# Mutating a minibinder against pyridoxamine 5'-phosphate oxidase

The target was pyridoxamine 5'-phosphate oxidase from Streptomyces.

Target sequence: MFQSDGFRALDRQECLRLLAKVPVGRVVYTRQALPAVLPVNFSLDTDSSVLLCTSRDSDLVRAIDGVVVAFEADDFQAGTRAGWSVVITGRAAVVTDPAEHERLLRSGPDSWMPMRDGVFVRIEAGMVSGRELMGLGVRGTASTT

Starting binder sequence: SPLDPDDPEDREAMLSWTRHLIEIIDEMMAYVRENGFDDAAEQLKNFAENKAALERLADFLAQ

Here is the predicted structure of the unmutated complex.
Amino acid sequence: MFQSDGFRALDRQECLRLLAKVPVGRVVYTRQALPAVLPVNFSLDTDSSVLLCTSRDSDLVRAIDGVVVAFEADDFQAGTRAGWSVVITGRAAVVTDPAEHERLLRSGPDSWMPMRDGVFVRIEAGMVSGRELMGLGVRGTASTT
Amino acid sequence: SPLDPDDPEDREAMLSWTRHLIEIIDEMMAYVRENGFDDAAEQLKNFAENKAALERLADFLAQ
Repeated sequence: MFQSDGFRALDRQECLRLLAKVPVGRVVYTRQALPAVLPVNFSLDTDSSVLLCTSRDSDLVRAIDGVVVAFEADDFQAGTRAGWSVVITGRAAVVTDPAEHERLLRSGPDSWMPMRDGVFVRIEAGMVSGRELMGLGVRGTASTT
Repeated sequence: SPLDPDDPEDREAMLSWTRHLIEIIDEMMAYVRENGFDDAAEQLKNFAENKAALERLADFLAQ
């Protein structure tokens, strides 16, 4: 759906396809009274869930296991302000099954190999939403309220 | 270069991102409400507190 400010809403399949093109996104989560946004390397599993690998004792694991979080990724071109943003909202869970942990080590990106003693966190693709900004349709500094 | 809140274009970008985070937290709250988690009340309380902090930041940046 186009807006007068040049945004187009993306459907689920478009969102998931775009996420596959970038290696880094951000986990949006809450710690008690404070918001937190943490950049992470990620991949999509075959069920479209988001996979993270992190150290076993990280504050992230303690904050998000069993909790609803969001995962955001984007790719904007600075000069044109054209690009896209995708948000996945779902429950995060630490992967505890040893067979699943081994599968993720073998099938994941090479950047995960140094963290073989860490843990994987899976974020369900419960809600998937996205927007595309069409640079030619936006003049001057865009303001979204 | 790093974002400068005294630069009007950077300030607008910071405000836009802050408002985007508020939308994300609203979607997280909606998801919790729809899915009947055992700890829904605790999660919603935490999300509401974080949303309120982001709203104060957005008000500051909009000045």

All structures and binding effects described here were predicted by computation, not measured in a laboratory.

1. The first variant changed binder Gln43 to Val. In helix 2, the glutamine had touched target Val67 and hydrogen-bonded to the backbone of target Val68. The model suggested that this mutation greatly hindered recognition of the target. The variant could not be placed reliably, perhaps because valine's short, nonpolar side chain cannot make that anchoring bond. The starting design remained the parent sequence.

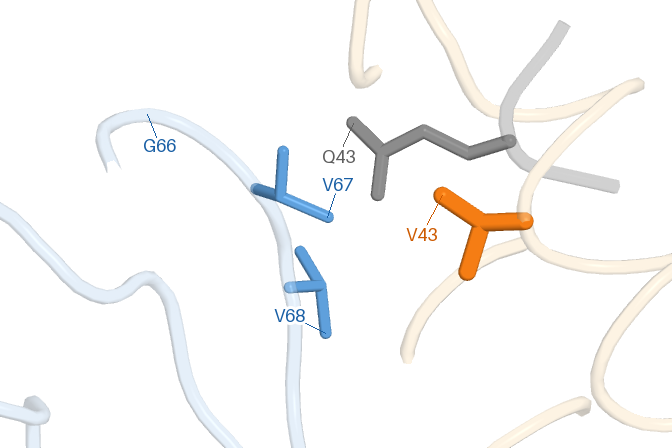
Gln43 to Val, with the old side chain gray, the new one orange, and target Gly66, Val67 and Val68 blue. Each close-up shows one of several predicted models, with close polar atoms joined by dashes; the text goes by what most predictions agree on, which may be fewer bonds.

2. Binder Glu23, in helix 1, had formed a salt bridge with target Arg131. The Glu23 to Asp variant was predicted to bind about as strongly as the parent sequence and was not kept. The shorter aspartate made no lasting contact, which suggested that the bridge contributed little.

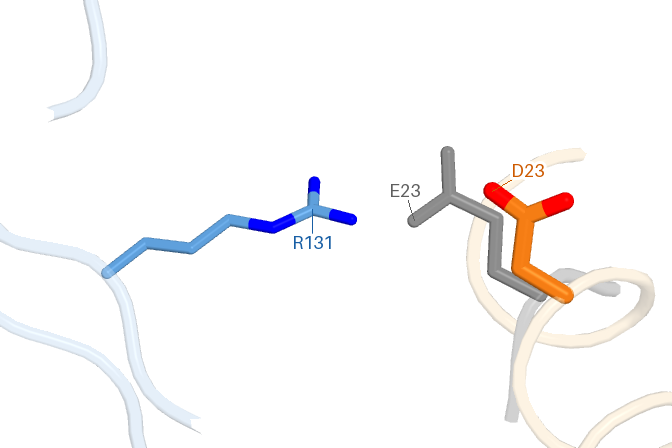
Glu23 to Asp beside target Arg131.

3. The next mutation, Glu23 to Pro, replaced the same partner of target Arg131. So altered, the binder was expected to bind less strongly, and the variant was dropped. Proline also lacked a stable contact. Since losing the bridge had been tolerated, the likelier cause was disruption of the helix by proline, which has no backbone amide hydrogen.

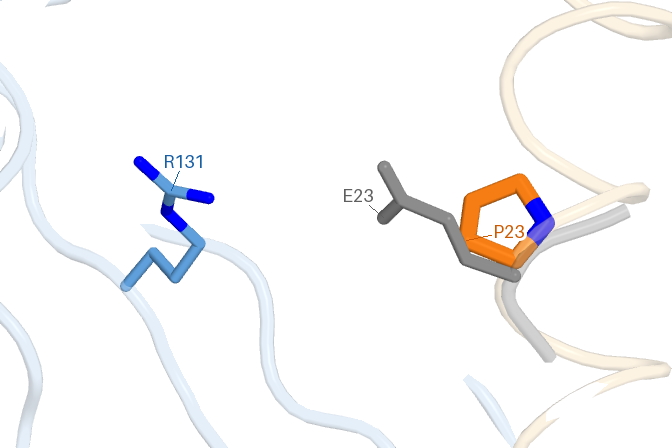
Glu23 to Pro beside target Arg131.

4. Binder Glu12, early in helix 1, had no consistent target partner. Upon mutation of Glu12 to Asp, the modelled complex formed about as readily. Aspartate did not engage the target either, as would suit a position outside the interface, and the parent sequence stood.

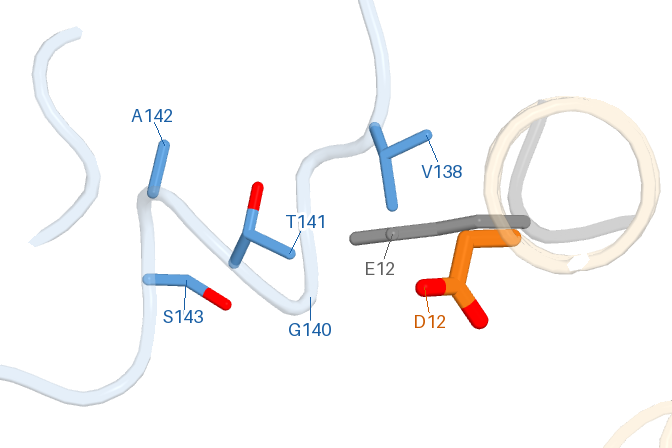
Glu12 to Asp, with target Val138 and Gly140 through Ser143.

5. This variant combined Glu12 to Val, Met28 to Val and Glu49 to Pro. Binder Met28, in helix 1, had rested against target strand residues Val68, Val69, Ala70 and Thr89, and Glu49, in helix 2, against target Ala33; Glu12 had no partner. The model suggested that the set left recognition essentially unaffected, and it was not kept. Binder Val12 stayed free, Val28 lost only target Val69, and Pro49 still met target Ala33. Elsewhere, binder Gln43 and Asn46 gained hydrogen bonds while Tyr31, Phe37 and Phe47 lost some packing, so gains and losses may have cancelled.

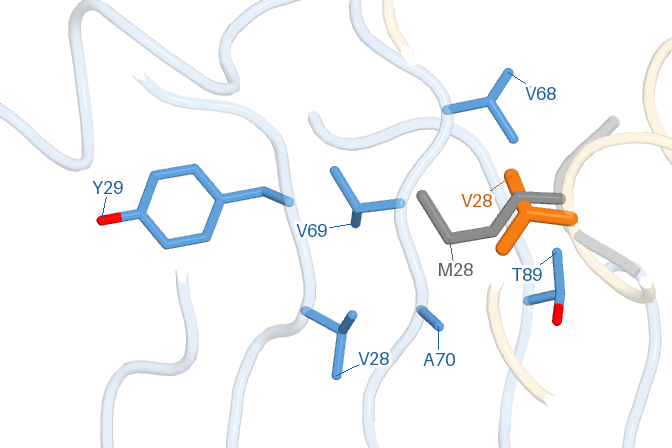
Met28 to Val among target Val68, Val69, Ala70 and Thr89.

6. Binder Asn50, in helix 2, had lain against target Thr30, Leu34 and Pro35. When the Asn50 to Val variant was assessed, its computed binding roughly matched that of the parent sequence, which was retained. Valine kept those neighbours and added target Ala33, suggesting that the amide was dispensable.

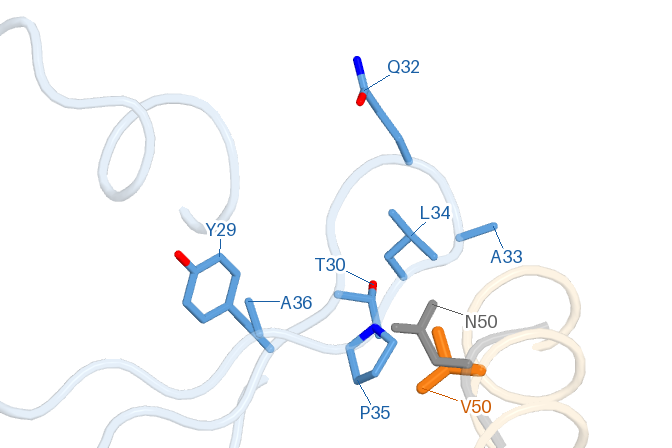
Asn50 to Val near target Thr30, Ala33, Leu34 and Pro35.

7. His20 to Phe replaced a helix 1 residue that had only grazed target Glu72, Ser85 and Val87. With this mutation, the binder was predicted to bind more strongly. Phenylalanine settled against target Glu72 and Val87, and binder Asn50 gained a hydrogen bond to the backbone of target Arg31. The larger, less polar ring probably covered the strand surface better. This variant became the parent sequence.

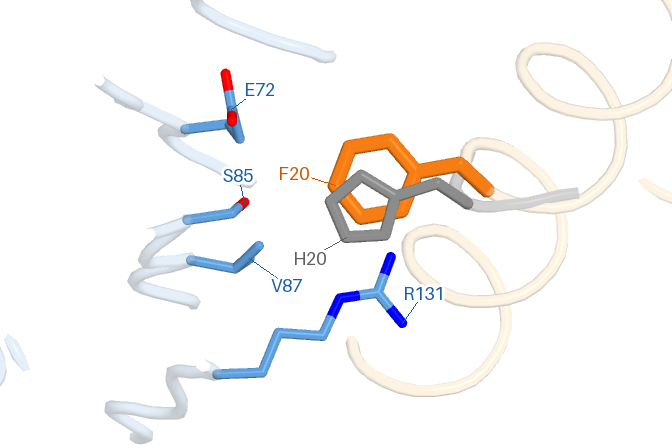
His20 to Phe, with target Glu72, Ser85, Val87 and Arg131.

8. Binder Phe47, in helix 2, had leaned on target Thr30 and Val68. Upon mutation of Phe47 to His, the complex was predicted to form more readily. Histidine hydrogen-bonded to target Thr30 and the Val68 backbone, apparently satisfying polar groups that a phenyl ring could only cover. Binder Gln43 gained a bond to the target Gly66 backbone, binder Glu49 met target Ala33, and binder Asn50 traded its bond to target Arg31 for one to Thr30. His47 was carried forward with Phe20.

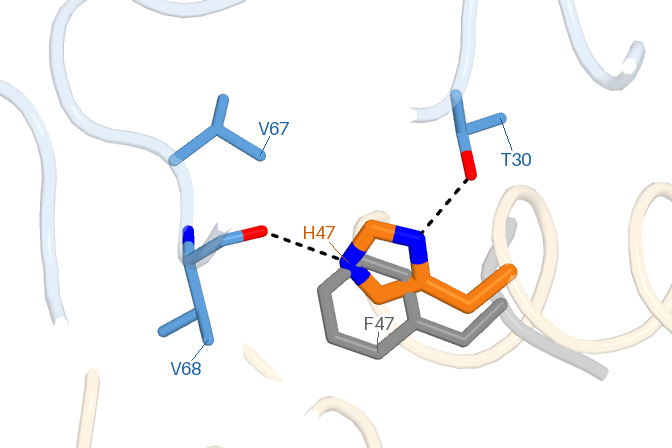
Phe47 to His beside target Thr30, Val67 and Val68.

9. Asn50 to Ala removed the side chain that now hydrogen-bonded to target Thr30 and touched Leu34 and Pro35. The model suggested little effect on recognition, and the parent sequence stayed. Alanine preserved the packing and a backbone-to-backbone hydrogen bond with target Ala33, which may be all this position needed.

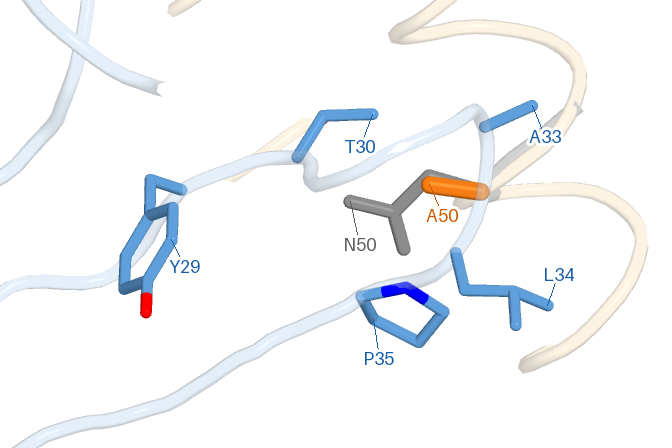
Asn50 to Ala near target Thr30, Ala33, Leu34 and Pro35.

10. Binder Phe20 now covered target Glu72, Val87 and Arg131. The Phe20 to Asn variant was computed to bind less strongly than the parent sequence and was discarded. Asparagine held no persistent contact, supporting the inference that this site favored a large nonpolar surface.

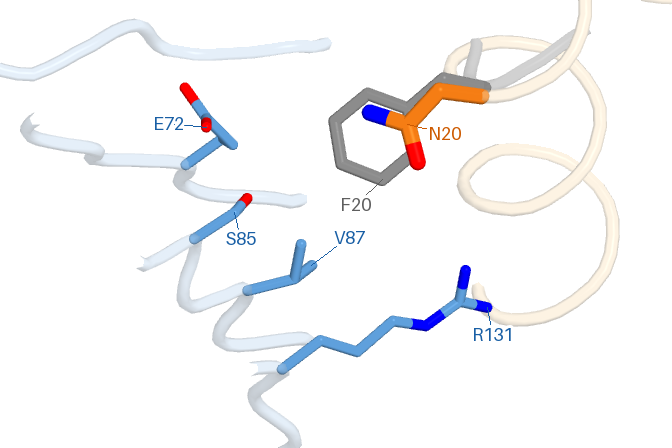
Phe20 to Asn, with target Glu72, Ser85, Val87 and Arg131.

11. Glu12 to Pro, Ile24 to Lys and Phe37 to Asn came together. Binder Ile24, in helix 1, had contacted target Val28 and Val87, and Phe37, in the binder's loop, target Val68 and Arg91; Glu12 had been free. With these mutations, the binder was expected to bind far less strongly and was rejected. No dependable bound arrangement emerged. A lysine charge between valines was a plausible cause, but so were the lost aromatic ring and the proline in a helix.

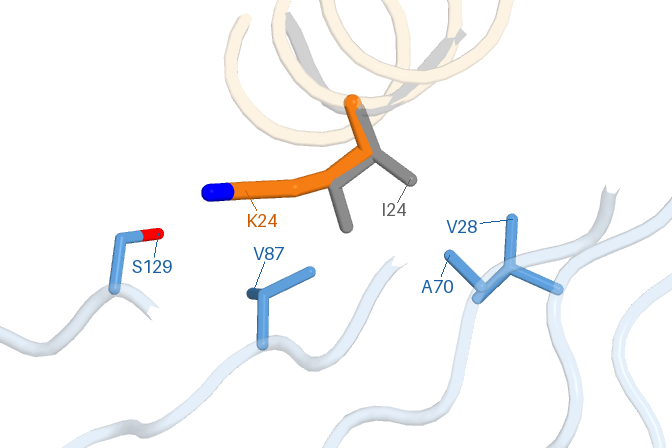
Ile24 to Lys, with the variant laid onto the parent's pose near target Val28, Ala70, Val87 and Ser129.

12. Binder Leu21, in helix 1, had nestled against target Val28 and Val37. Upon mutation of Leu21 to Glu, the modelled complex formed far less readily. Glutamate merely brushed target Val28, Pro35, Ala36 and Val37, probably because this nonpolar patch could not repay the cost of stripping water from a carboxylate. Leucine was retained.

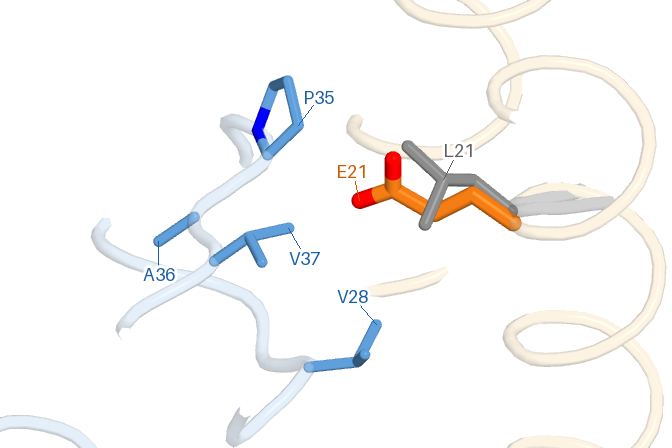
Leu21 to Glu beside target Val28, Pro35, Ala36 and Val37.

13. Met28 to Leu altered the binder residue lying across target Val68, Val69, Ala70 and Thr89. The model suggested that this severely hindered recognition, so methionine stayed. Leucine touched the same residues, but binder His47 lost its bond to target Thr30, and binder Tyr31 and Phe37 lost target Gly90 and Arg91, respectively. Binder Asp39 gained a salt bridge to that arginine, and Gln43 gained packing with target Val68. Leucine's shape may have shifted the binder, though the contacts did not explain so large a penalty.

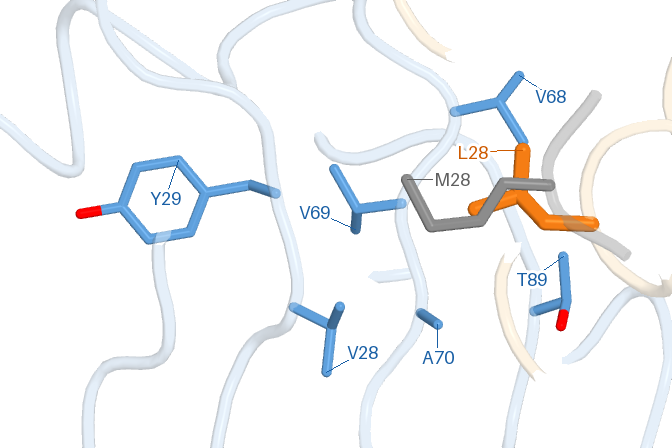
Met28 to Leu among target Val68, Val69, Ala70 and Thr89.

14. This variant joined Leu21 to Phe, Met28 to Arg and Tyr31 to Phe, all in helix 1. The leucine had met target Val28 and Val37, the methionine target Val68 through Ala70 and Thr89, and the tyrosine target Val68, Thr89, Gly90 and Gly126. Predicted binding was far weaker than for the parent sequence, which stood. The binder lay differently: Phe21 touched target Thr96 and His101, Arg28 paired with target Asp65 and the Val94 backbone, and Phe31 had no regular partner. Arginine may have been incompatible with the original nonpolar site, but its effect was not isolated.

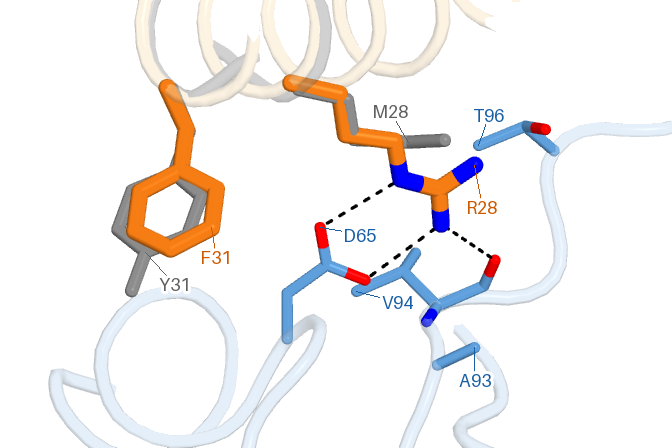
Met28 to Arg and Tyr31 to Phe, with the old binder laid onto the new pose near target Asp65, Ala93, Val94 and Thr96.

15. Next came Glu12 to Ala, Asn50 to Ala and, late in helix 2, Asp59 to Glu. Only Asn50 had engaged the target, at Thr30 and Ala33 through Pro35. Mutated this way, the binder was expected to bind about as strongly, and nothing was carried forward. Binder Ala50 again kept the packing and backbone bond, while positions 12 and 59 stayed out of steady contact, which probably explained the indifference.

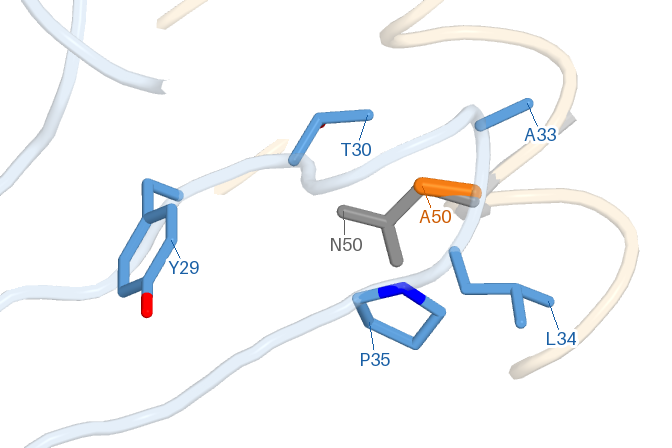
Asn50 to Ala, with target Tyr29, Thr30 and Ala33 through Pro35.

16. Arg19 to Asn, Met28 to Leu and Asn46 to Val were combined. Binder Arg19, in helix 1, had no lasting partner, Met28 had covered target Val68 through Ala70 and Thr89, and Asn46, in helix 2, had skimmed target Thr30 and Ala33. Upon these mutations, the computed complex formed far less readily, and the variant was dropped. Binder Asn19 stayed free, Val46 grazed target Thr30, and Leu28 kept methionine's neighbours. The Asp39 and Gln43 gains of variant 13 recurred, but binder Phe20 lost target Val87 and Arg131, and binder Ile24 lost target Val28. Leucine, already damaging alone, was the likeliest cause.

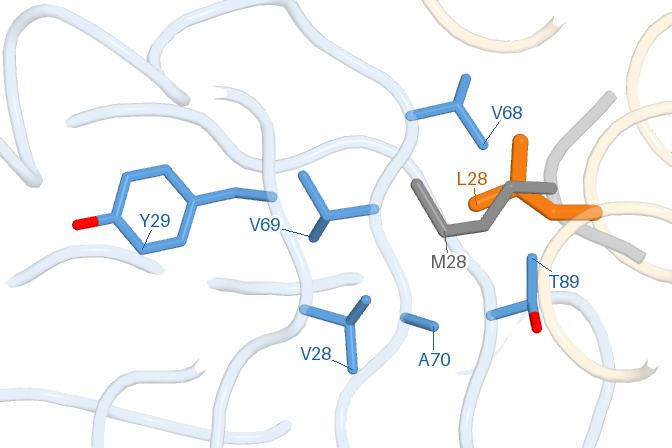
Met28 to Leu, with target Val28, Tyr29, Val68 through Ala70 and Thr89.

17. This variant carried Ile25 to Tyr, Met28 to Ile and Asn50 to Ala. Binder Ile25, in helix 1, had scarcely reached target Val28, Met28 had covered target Val68 through Ala70 and Thr89, and Asn50 had met target Thr30 and Ala33 through Pro35. The model suggested that the combination enhanced recognition, and it became the parent sequence. Binder Tyr25 pressed against target Val28 and Pro35 and hydrogen-bonded to target Thr30 and the Tyr29 backbone. Binder Ile28 lost only target Thr89, Ala50 lost only the bond to target Thr30, and Trp17 gained contact with target Arg26. Tyrosine's ring and hydroxyl plausibly suited this mixed surface, but neither it nor isoleucine was tested alone, so the credit belonged to the set.

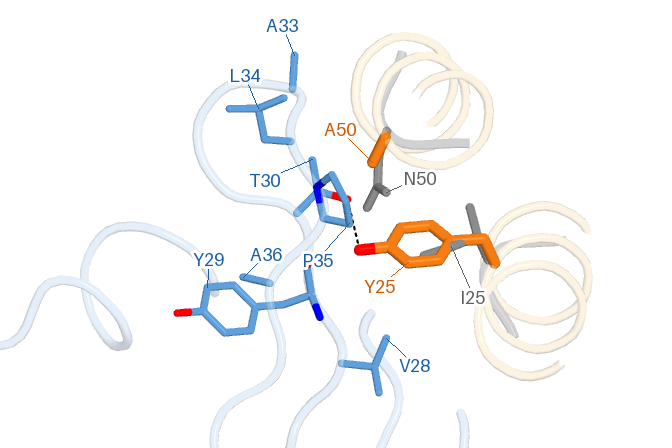
Asn50 to Ala and Ile25 to Tyr around target Val28, Tyr29, Thr30 and Pro35.

18. Binder Glu49 had touched Ala33 in a target loop. The Glu49 to Arg variant was predicted to bind about as strongly as the parent sequence and was not adopted. Arginine made the same contact, suggesting that the sign of the charge mattered little here.

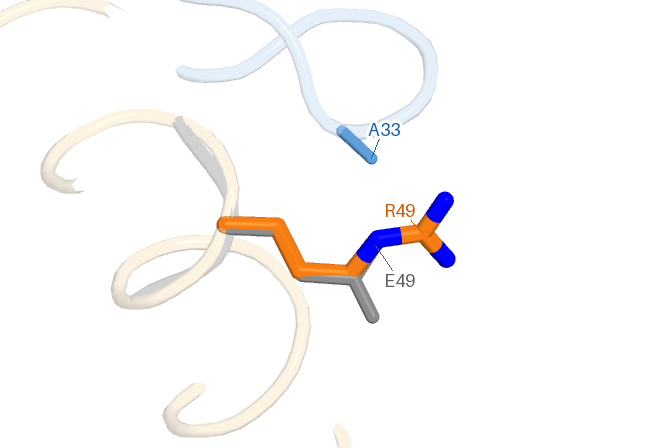
Glu49 to Arg beside target Ala33.

The best design was variant 17, carrying His20 to Phe, Ile25 to Tyr, Met28 to Ile, Phe47 to His and Asn50 to Ala. Its interface was modelled with confidence, and it was predicted to bind far better than the starting design.

Final binder sequence: SPLDPDDPEDREAMLSWTRFLIEIYDEIMAYVRENGFDDAAEQLKNHAEAKAALERLADFLAQ

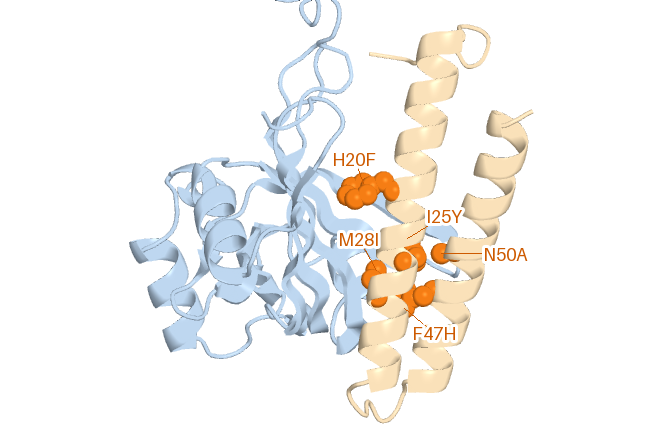
The whole final complex, with the target pale blue, the binder pale orange and the side chains that differ from the start as orange spheres.

Against this target, the predictions favored a largely nonpolar face of helix 1 laid across the strands bearing target Val28, Val37, Val68, Ala70 and Val87. On the binder, that meant a large hydrophobic ring at position 20 and aliphatic side chains at 21 and 24, with Tyr31 and the loop's Phe37 extending the contact. Binder position 28 seemed sensitive to shape: methionine served, and valine and isoleucine were accommodated alongside other mutations, but leucine was strongly disfavored.

The predictions also favored side chains able to hydrogen-bond to target Thr30 and the target's strand backbone: binder Gln43, His47 and, in company with Ile28 and Ala50, Tyr25. Binder positions 12, 49, 50 and 59 tolerated the substitutions in the neutral variants, and the Glu23 salt bridge appeared optional. The changes to avoid were a charge at 21 and probably at 24 or 28, leucine at 28, a small polar residue at 20, proline at 23, and valine in place of the hydrogen-bonding Gln43.